# Mutations in a minibinder against antibiotic biosynthesis monooxygenase

The target was antibiotic biosynthesis monooxygenase from Actinomycetes.

Target sequence: MFTVIVTLDVIPDRIDEFLDGLHRNARATLADEPGCLRFDVHRVADAPGRFMLYELYASERAFYDEHRAAPHYAAWRAVADRCVVPGSHVNTFATPAFPEDIPENAPRTDGNA

Starting binder: VSPEERQAREWYRRREEEALALLLEAKRRGIVLAELARRLDKAGLTEHGDQLYLVAREYIARGGDYQFHAR

Predicted complex (target, then binder):
């Protein structure tokens, strides 16, 4: 398993466009990438316009070869390039210390969770 | 288009130009896309790593000789 923690700042008058594009990317990633186990978007507490993403992939290859190569990722980059404050996007790469404790009921179903 | 959005697009466009140059150099050296992206991420060049795949898609779409996956 391969973890990507993302933090970024959004240009204040672009937050709605950012969230719409990110939501579409998150949904497409979970629906179309068998190797994506988690894609969770969070608002950072007490920091309007700052967001944190928790992404979990089955492997590093699922991230670098599948996720980044997907058409929905390219579409997402076009939105992000309009909305994200230049230089604010930080990726932190990791692996789960306790992979056995990761819940199997991740929100990947088409039904409401 | 807001001034902040215009500035962001110009900043990212410059990063895209740099990413294309890196892609073509990596191609000459036989460095596959995923390895280049990993090296860019490790070096803290986040925008280059994030944009590399979009840049590669555009290069291929214009008739460039490139493949996303190693071998």
């Amino acid at each position: 398993m391969f973890t990507v923690i993302v933090t970024l700042d959004v240009i204040p008058d672009r937050i709605d466009e950012f969230l719409d594009g990110l939501h579409r990317n998150a949904r497409a990633t979970l629906a179309d990438e068998p190797g994506c186990l988690r894609f969770d978007v969070h608002r950072v507490a007490d920091a309007p316009g700052r967001f944190m993403l928790y992404e979990l992939y089955a492997s590093e290859r699922a991230f670098y070869d599948e996720h980044r190569a997907a058409p929905h990722y390219a579409a997402w980059r076009a939105v992000a390039d309009r909305c994200v404050v230049p230089g604010s996007h930080v990726n932190t790469f990791a692996t789960p210390a306790f992979p056995e404790d990761i819940p199997e009921n991740a929100p990947r179903t088409d039904g409401n969770a | 288009v807001s001034p902040e959005e215009r500035q962001a697009r110009e900043w990212y466009r410059r990063r895209e130009e740099e990413a294309l140059a890196l892609l073509l150099e990596a191609k000459r050296r036989g460095i596959v896309l995923a390895e280049l992206a990993r090296r860019l991420d490790k070096a803290g060049l986040t925008e280059h790593g994030d944009q590399l795949y979009l840049v590669a898609r555009e290069y291929i779409a214009r008739g460039g000789d490139y493949q996303f996956h190693a071998r």

All structures and binding outcomes described here were computed, and none was measured.

## Ala34Ser

Ala34, in the binder's second helix, rested against the target's Tyr64. With serine in its place, computed binding stayed about level, and the starting design remained the baseline. Ser34 kept the tyrosine contact and added a hydrogen bond to the target's Asp65, which may only have repaid the cost of taking both groups away from water.

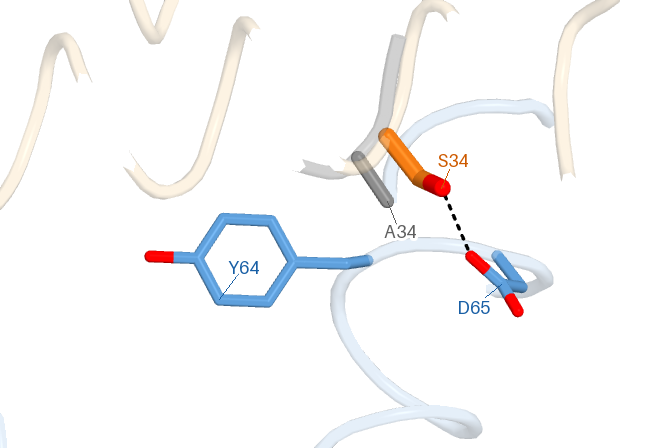
Ala34Ser, with the old side chain in gray, the new one in orange and the target's Tyr64 and Asp65 in blue. In every panel, a dashed line is a polar contact in that particular model; the text goes by what most predictions agree on, which may be fewer bonds.

## Trp11Ala

In the binder's first helix, Trp11 lay against the target's Pro86 and Gly87. Trimming it to alanine brought a predicted loss. The mutant could not be placed reliably on the target, but a methyl group would presumably cover much less of this loop than the broad indole ring had.

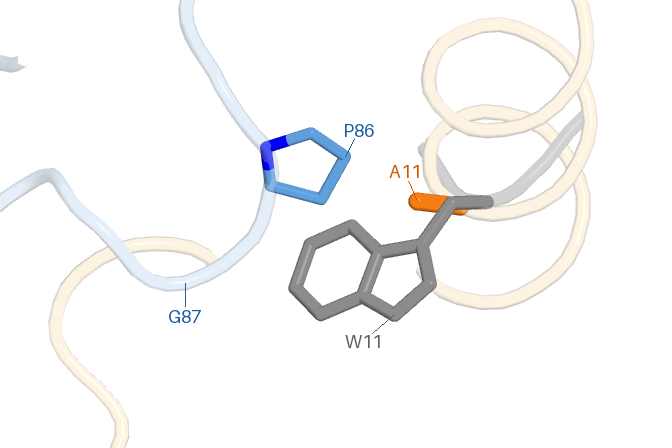
Trp11Ala beside the target's Pro86 and Gly87.

## Asp50Ser

Asp50, in the binder's third helix, had several target partners: it formed a salt bridge with Arg68, leaned on Arg77, hydrogen-bonded to His89 and Asn91, and made a backbone hydrogen bond with Tyr73. Predicted affinity fell sharply with serine. No dependable complex emerged, although serine was plausibly too short to span this site.

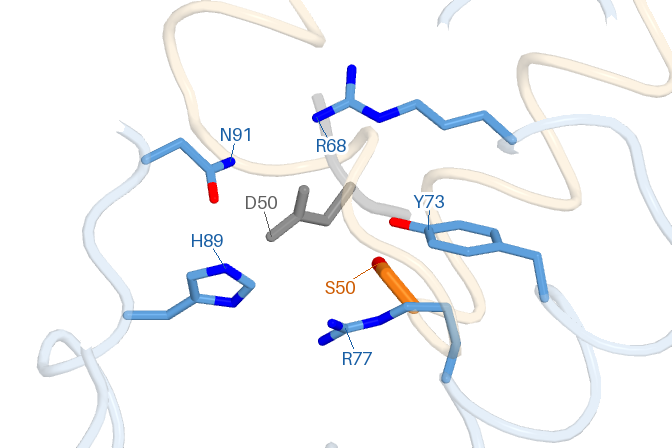
Asp50Ser superimposed on the baseline pose, among the target's Arg68, Tyr73, Arg77, His89 and Asn91.

## Gln51Glu

The next binder residue, Gln51, hydrogen-bonded to the target's Asp81. When it became glutamate, computed binding went down and the bound arrangement was uncertain. The two side chains are similar in shape, so the likely cause was the exchange of a hydrogen-bond donor for a negative charge facing another carboxylate.

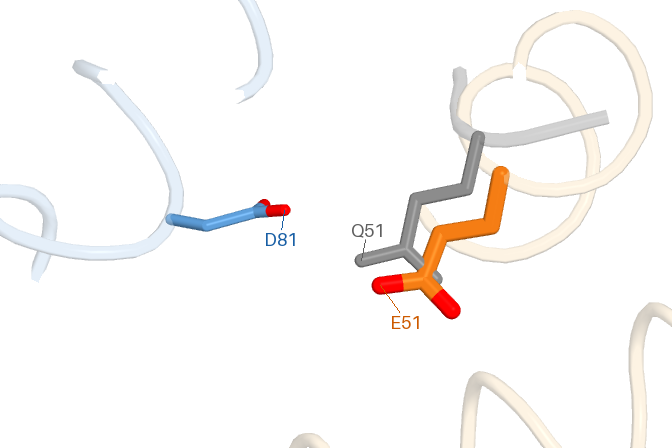
Gln51Glu with the target's Asp81.

## Asp50Ile

This mutation put a branched hydrocarbon where the binder's Asp50 had made polar bonds with the target's Arg68, Tyr73, His89 and Asn91. Predicted affinity hardly moved, and the baseline was kept. Ile50 made none of those bonds but sat against the target's Arg77 and His89, suggesting that enough packing could stand in for the polar network.

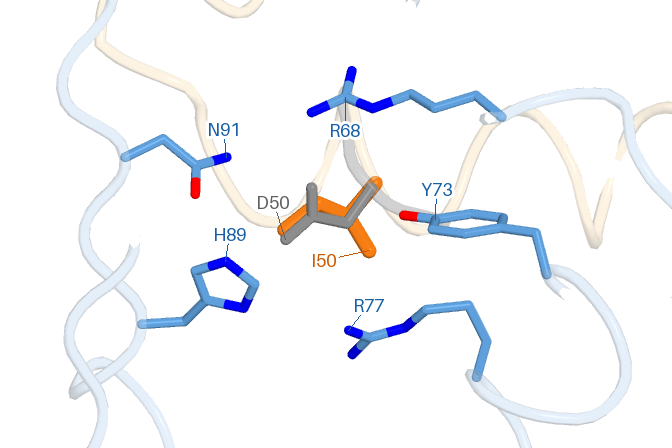
Asp50Ile among the target's Arg68, Tyr73, Arg77, His89 and Asn91.

## Asp50Pro

Proline next replaced the binder's Asp50, the salt-bridge partner of the target's Arg68. The result was a large predicted loss, with no trustworthy model of the complex. Proline lacks a backbone amide hydrogen and may have distorted the third helix as well as removing the polar contacts.

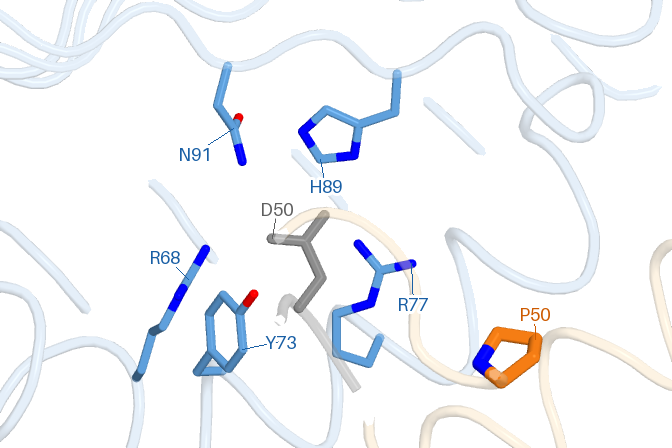
Asp50Pro overlaid on the baseline pose, with the target's Arg68, Tyr73, Arg77, His89 and Asn91.

## Gly49Tyr

Gly49, in the binder's third helix, only grazed the target's Arg68. With tyrosine there, computed binding went down steeply. The new contacts could not be established, but a large ring probably found too little room where there had been no side chain.

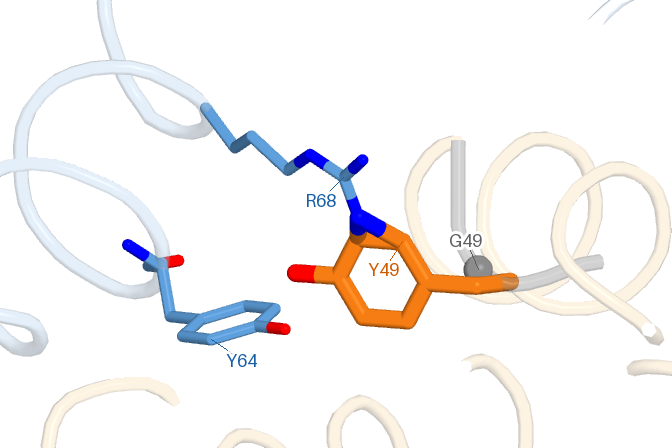
Gly49Tyr near the target's Tyr64 and Arg68.

## Phe68Ile

Phe68, in a loop near the binder's C-terminus, rested on the target's Ala69. Isoleucine left predicted affinity essentially unchanged and was not adopted. Ile68 merely brushed that alanine, and the binder's Arg71 came near the similarly charged Arg61 of the target. The ring's contact apparently contributed little.

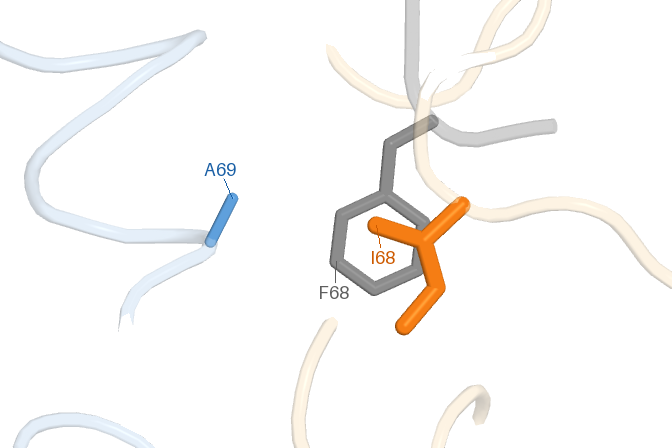
Phe68Ile beside the target's Ala69.

## Tyr12Glu

From the first helix, the binder's Tyr12 pressed on the target's Asp81 and Pro86 and hydrogen-bonded to the backbone of its Val84. Mutation to glutamate caused a large predicted loss and left the binding geometry unresolved. Removing the ring and placing an acid near the target's Asp81 could both have contributed.

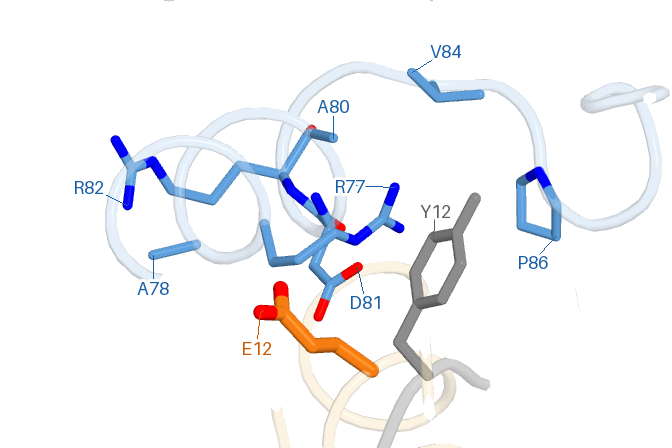
Tyr12Glu superimposed on the baseline pose, with target residues including Asp81, Val84 and Pro86.

## Asp50Gln

A longer, neutral amide replaced the binder's Asp50 amid the target's Arg68, Tyr73, Arg77, His89 and Asn91. Predicted affinity rose, and this mutant became the baseline.

Gln50 kept the hydrogen bonds to the target's His89 and Asn91 and packed against both Arg77 and His89. The bonds to Arg68 and Tyr73 were gone, and the binder's Arg9 approached the target's Arg82, a like charge. Glutamine seemed to combine the packing of isoleucine with some of the hydrogen bonding of aspartate.

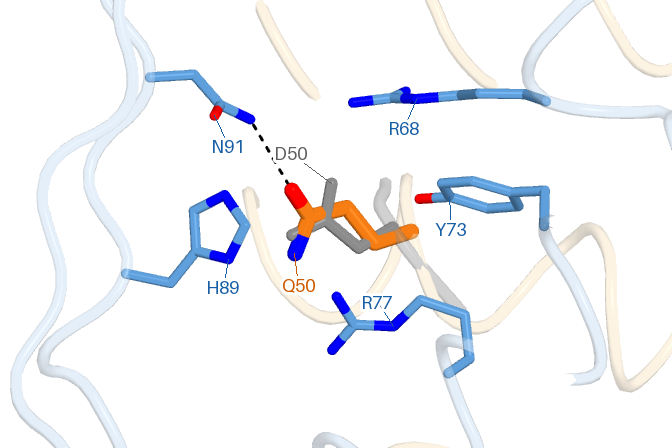
Asp50Gln among the target's Arg68, Tyr73, Arg77, His89 and Asn91.

## Gly49Ala/Leu54Val/His69Phe

Three binder residues changed together. In the third helix, Gly49 and Leu54 had only marginal contact with the target's Arg68 and Ala74, respectively, while His69 in the terminal loop lay on the target's Asp65. Computed binding went up, and all three mutations entered the baseline.

Ala49 still only skimmed the target's Arg68, Val54 settled against its Arg77, and Phe69 touched both its Asp65 and Ala69. The binder's Gln50 stopped packing against the target's His89. Alanine may have steadied the helix, and the other two may have fitted the surface better, but none was tested alone to earn the credit.

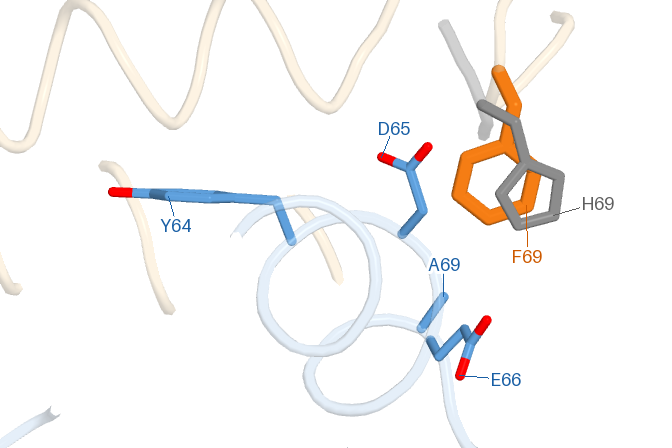
His69Phe with the target's Tyr64, Asp65, Glu66 and Ala69.

## Tyr12Ile

The binder's Tyr12, still touching the target's Asp81, Pro86 and Val84 backbone, was changed to isoleucine. Predicted affinity dropped far below the baseline, and no reliable placement was found. Since an acid and a hydrocarbon had both fared badly, the site probably depended on tyrosine's reach, flat ring or hydroxyl.

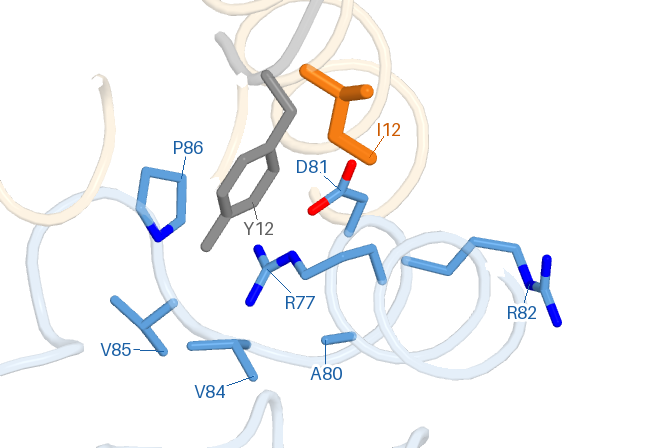
Tyr12Ile overlaid on the baseline pose, with target residues including Asp81, Val84 and Pro86.

## Glu16Lys

Glu16, in the binder's first helix, had no consistent target contact in this baseline, though it had lain near the target's Asp81 in the starting design. Reversing its charge with lysine gave a predicted gain, and the mutation was carried forward. Lys16 made only glancing contact with Asp81, so a more favorable local charge was a likelier explanation than a fixed salt bridge.

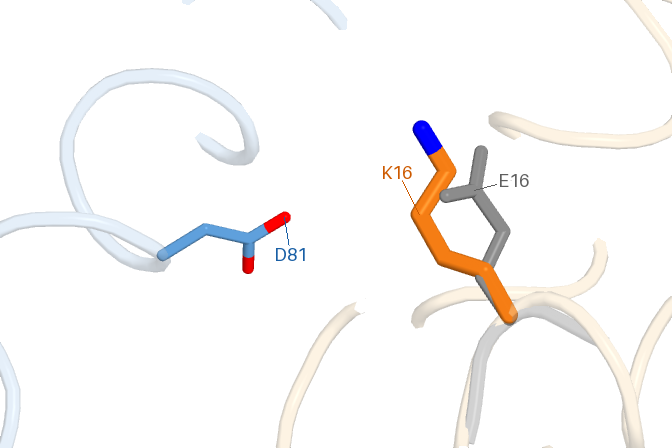
Glu16Lys near the target's Asp81.

## Asp41His

Asp41, in the binder's second helix, hydrogen-bonded to the target's Tyr64, nestled against that ring and Phe93, and formed a salt bridge with the target's Arg68. Histidine sent computed binding sharply down, leaving no well-defined complex. A bulkier, mostly neutral ring presumably could not reproduce the carboxylate's fit and charge pairing.

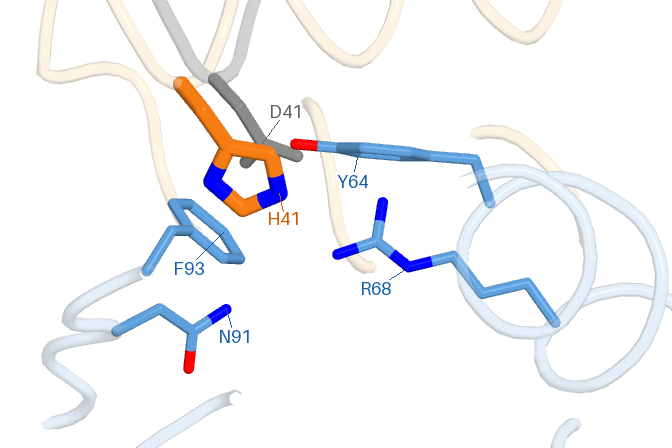
Asp41His among the target's Tyr64, Arg68, Asn91 and Phe93.

## Ala8Leu/Trp11Val/Ala49Gln

In the binder's first helix, Ala8 touched the target's Pro86, and Trp11 covered both that proline and Gly87. Ala49, in the third helix, just reached the target's Arg68. Changing them to leucine, valine and glutamine produced a large predicted loss without a credible bound structure. Crowding at positions 8 or 49 and removal of the indole were all possible causes, and they could not be separated.

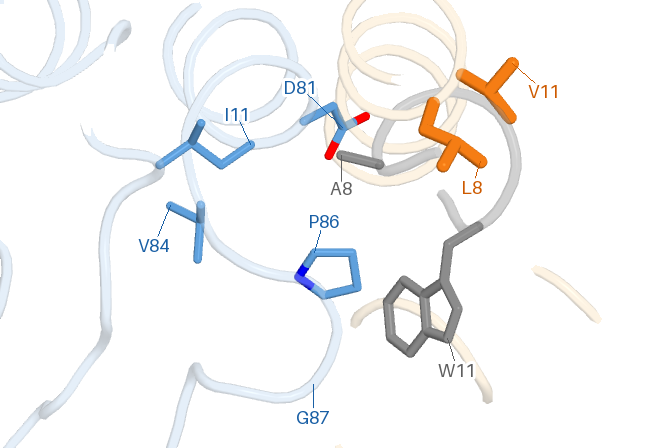
Ala8Leu/Trp11Val superimposed on the baseline pose, with the target's Ile11, Asp81, Val84, Pro86 and Gly87.

## Val54Met

Val54, in the binder's third helix, sat against the target's Arg77. Predicted affinity fell with methionine, so valine stayed. Met54 kept the same partner, while the binder's Thr46 gained contact with the target's Asn91 and the binder's Arg9 drew near the target's Arg14. That repulsion or methionine's flexibility may have mattered, but the contacts gave no clear explanation.

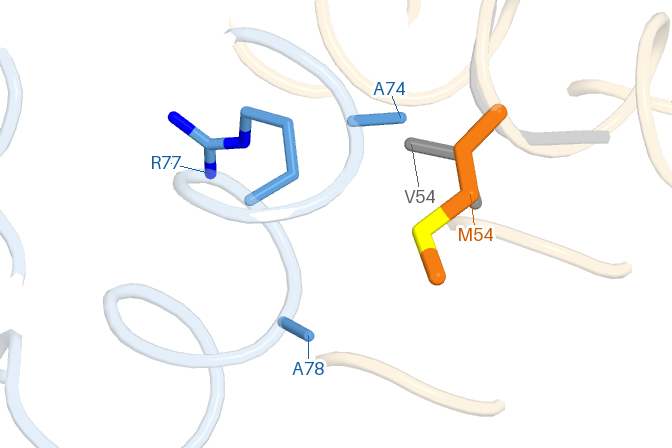
Val54Met beside the target's Ala74, Arg77 and Ala78.

## Gln50Glu

In this baseline, the binder's Gln50 lay against the target's Arg77 and His89 and hydrogen-bonded to His89 and Asn91. Computed binding held about steady with glutamate, and glutamine was retained.

Glu50 formed salt bridges with the target's Arg68 and Arg77, hydrogen-bonded to its Tyr73 and Asn91, and rested on its His89. The binder's Thr46 and Val54 also gained contact with the target's His89 and Ala74, respectively. The cost of stripping water from a charge may have offset these additions.

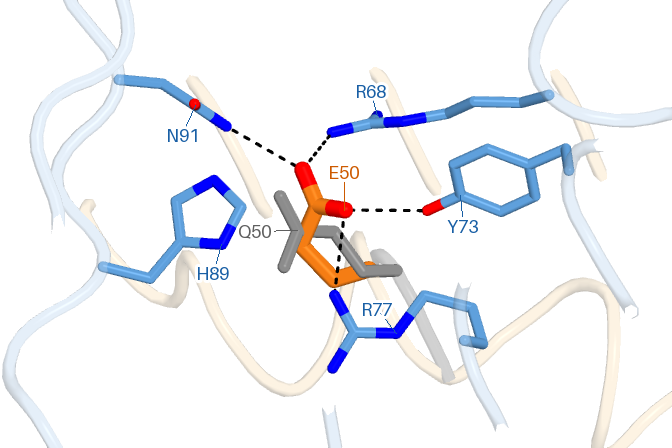
Gln50Glu among the target's Arg68, Tyr73, Arg77, His89 and Asn91.

## Trp11Ala on the updated baseline

The binder's Trp11 still covered the target's Pro86 and Gly87 when alanine was tried again. The outcome was a predicted loss, and tryptophan stayed.

This time the contacts could be read: Ala11 touched only Pro86, and the binder's Tyr12 lost its hold on the target's Pro86 and Val84 backbone. The binder's Glu47 traded a salt bridge with the target's Arg77 for packing and a backbone hydrogen bond at Gly87, while the binder's Thr46 met the target's Asn91. The indole thus appeared to support neighboring contacts as well as make its own.

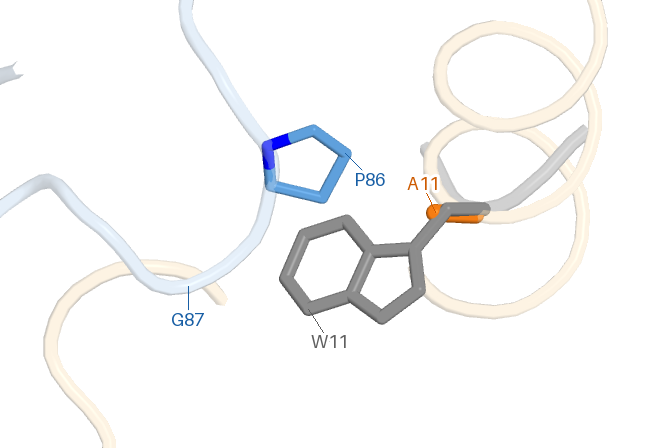
Trp11Ala with the target's Pro86 and Gly87.

## Arg38Met

Arg38, in the binder's second helix, formed a salt bridge with the target's Glu60 and lay along its Tyr64. With methionine, predicted affinity fell steeply, and the binder's position became uncertain. Methionine can mimic arginine's hydrocarbon stem but not its charged tip, which pointed to the lost salt bridge as a likely cause.

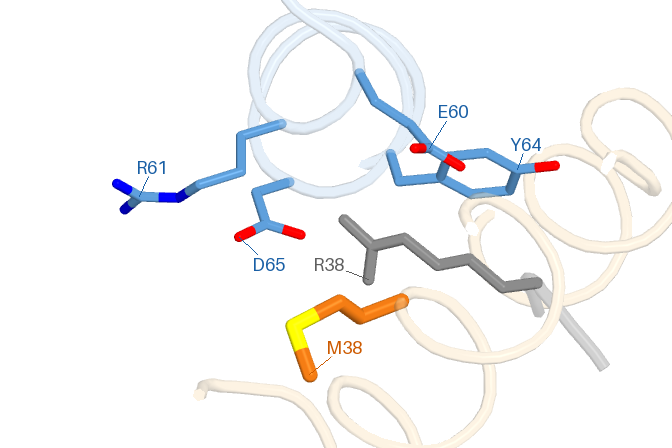
Arg38Met overlaid on the baseline pose, with the target's Glu60, Arg61, Tyr64 and Asp65.

## The resulting design

The best design was Glu16Lys/Gly49Ala/Asp50Gln/Leu54Val/His69Phe, a large predicted gain over the start, with a confidently modelled interface.

Final binder: VSPEERQAREWYRRRKEEALALLLEAKRRGIVLAELARRLDKAGLTEHAQQLYVVAREYIARGGDYQFFAR

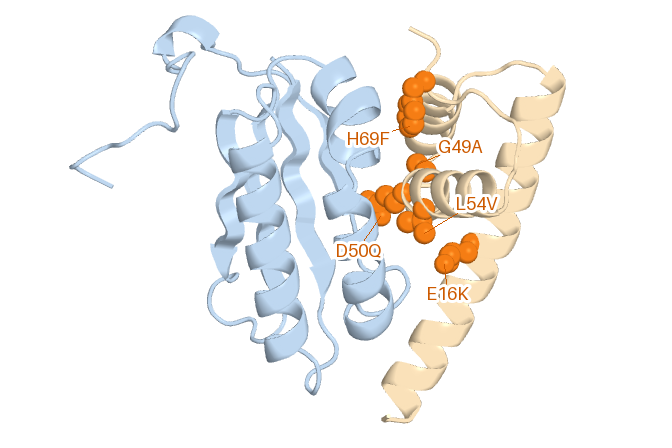
The final complex, with the target in pale blue, the binder in pale orange and side chains that differ from the start as orange spheres.

## What the predictions favored

On the binder's first helix, the predictions favored the aromatic Trp11 and Tyr12 against the target loop around Pro86. On the second, they favored the charged Arg38 and Asp41, which paired with the target's Glu60 and Arg68 while both touched its Tyr64. Near the target's Asp81, lysine at binder position 16 and glutamine at 51 were each preferred to glutamate.

On the third helix, position 50 appeared to need a helix-compatible side chain able to reach the target's Arg77 and His89. Glutamine and glutamate served best, so charge was optional. Ala49, Val54 and the loop residue Phe69 were favored as a set, and binder positions 34 and 68 each tolerated the one change tried.

By these predictions, a binder should avoid losing the rings at 11 and 12 or the charges at 38 and 41. It should also avoid acids at 16 and 51, a bulky ring at 49, serine or proline at 50, and methionine at 54.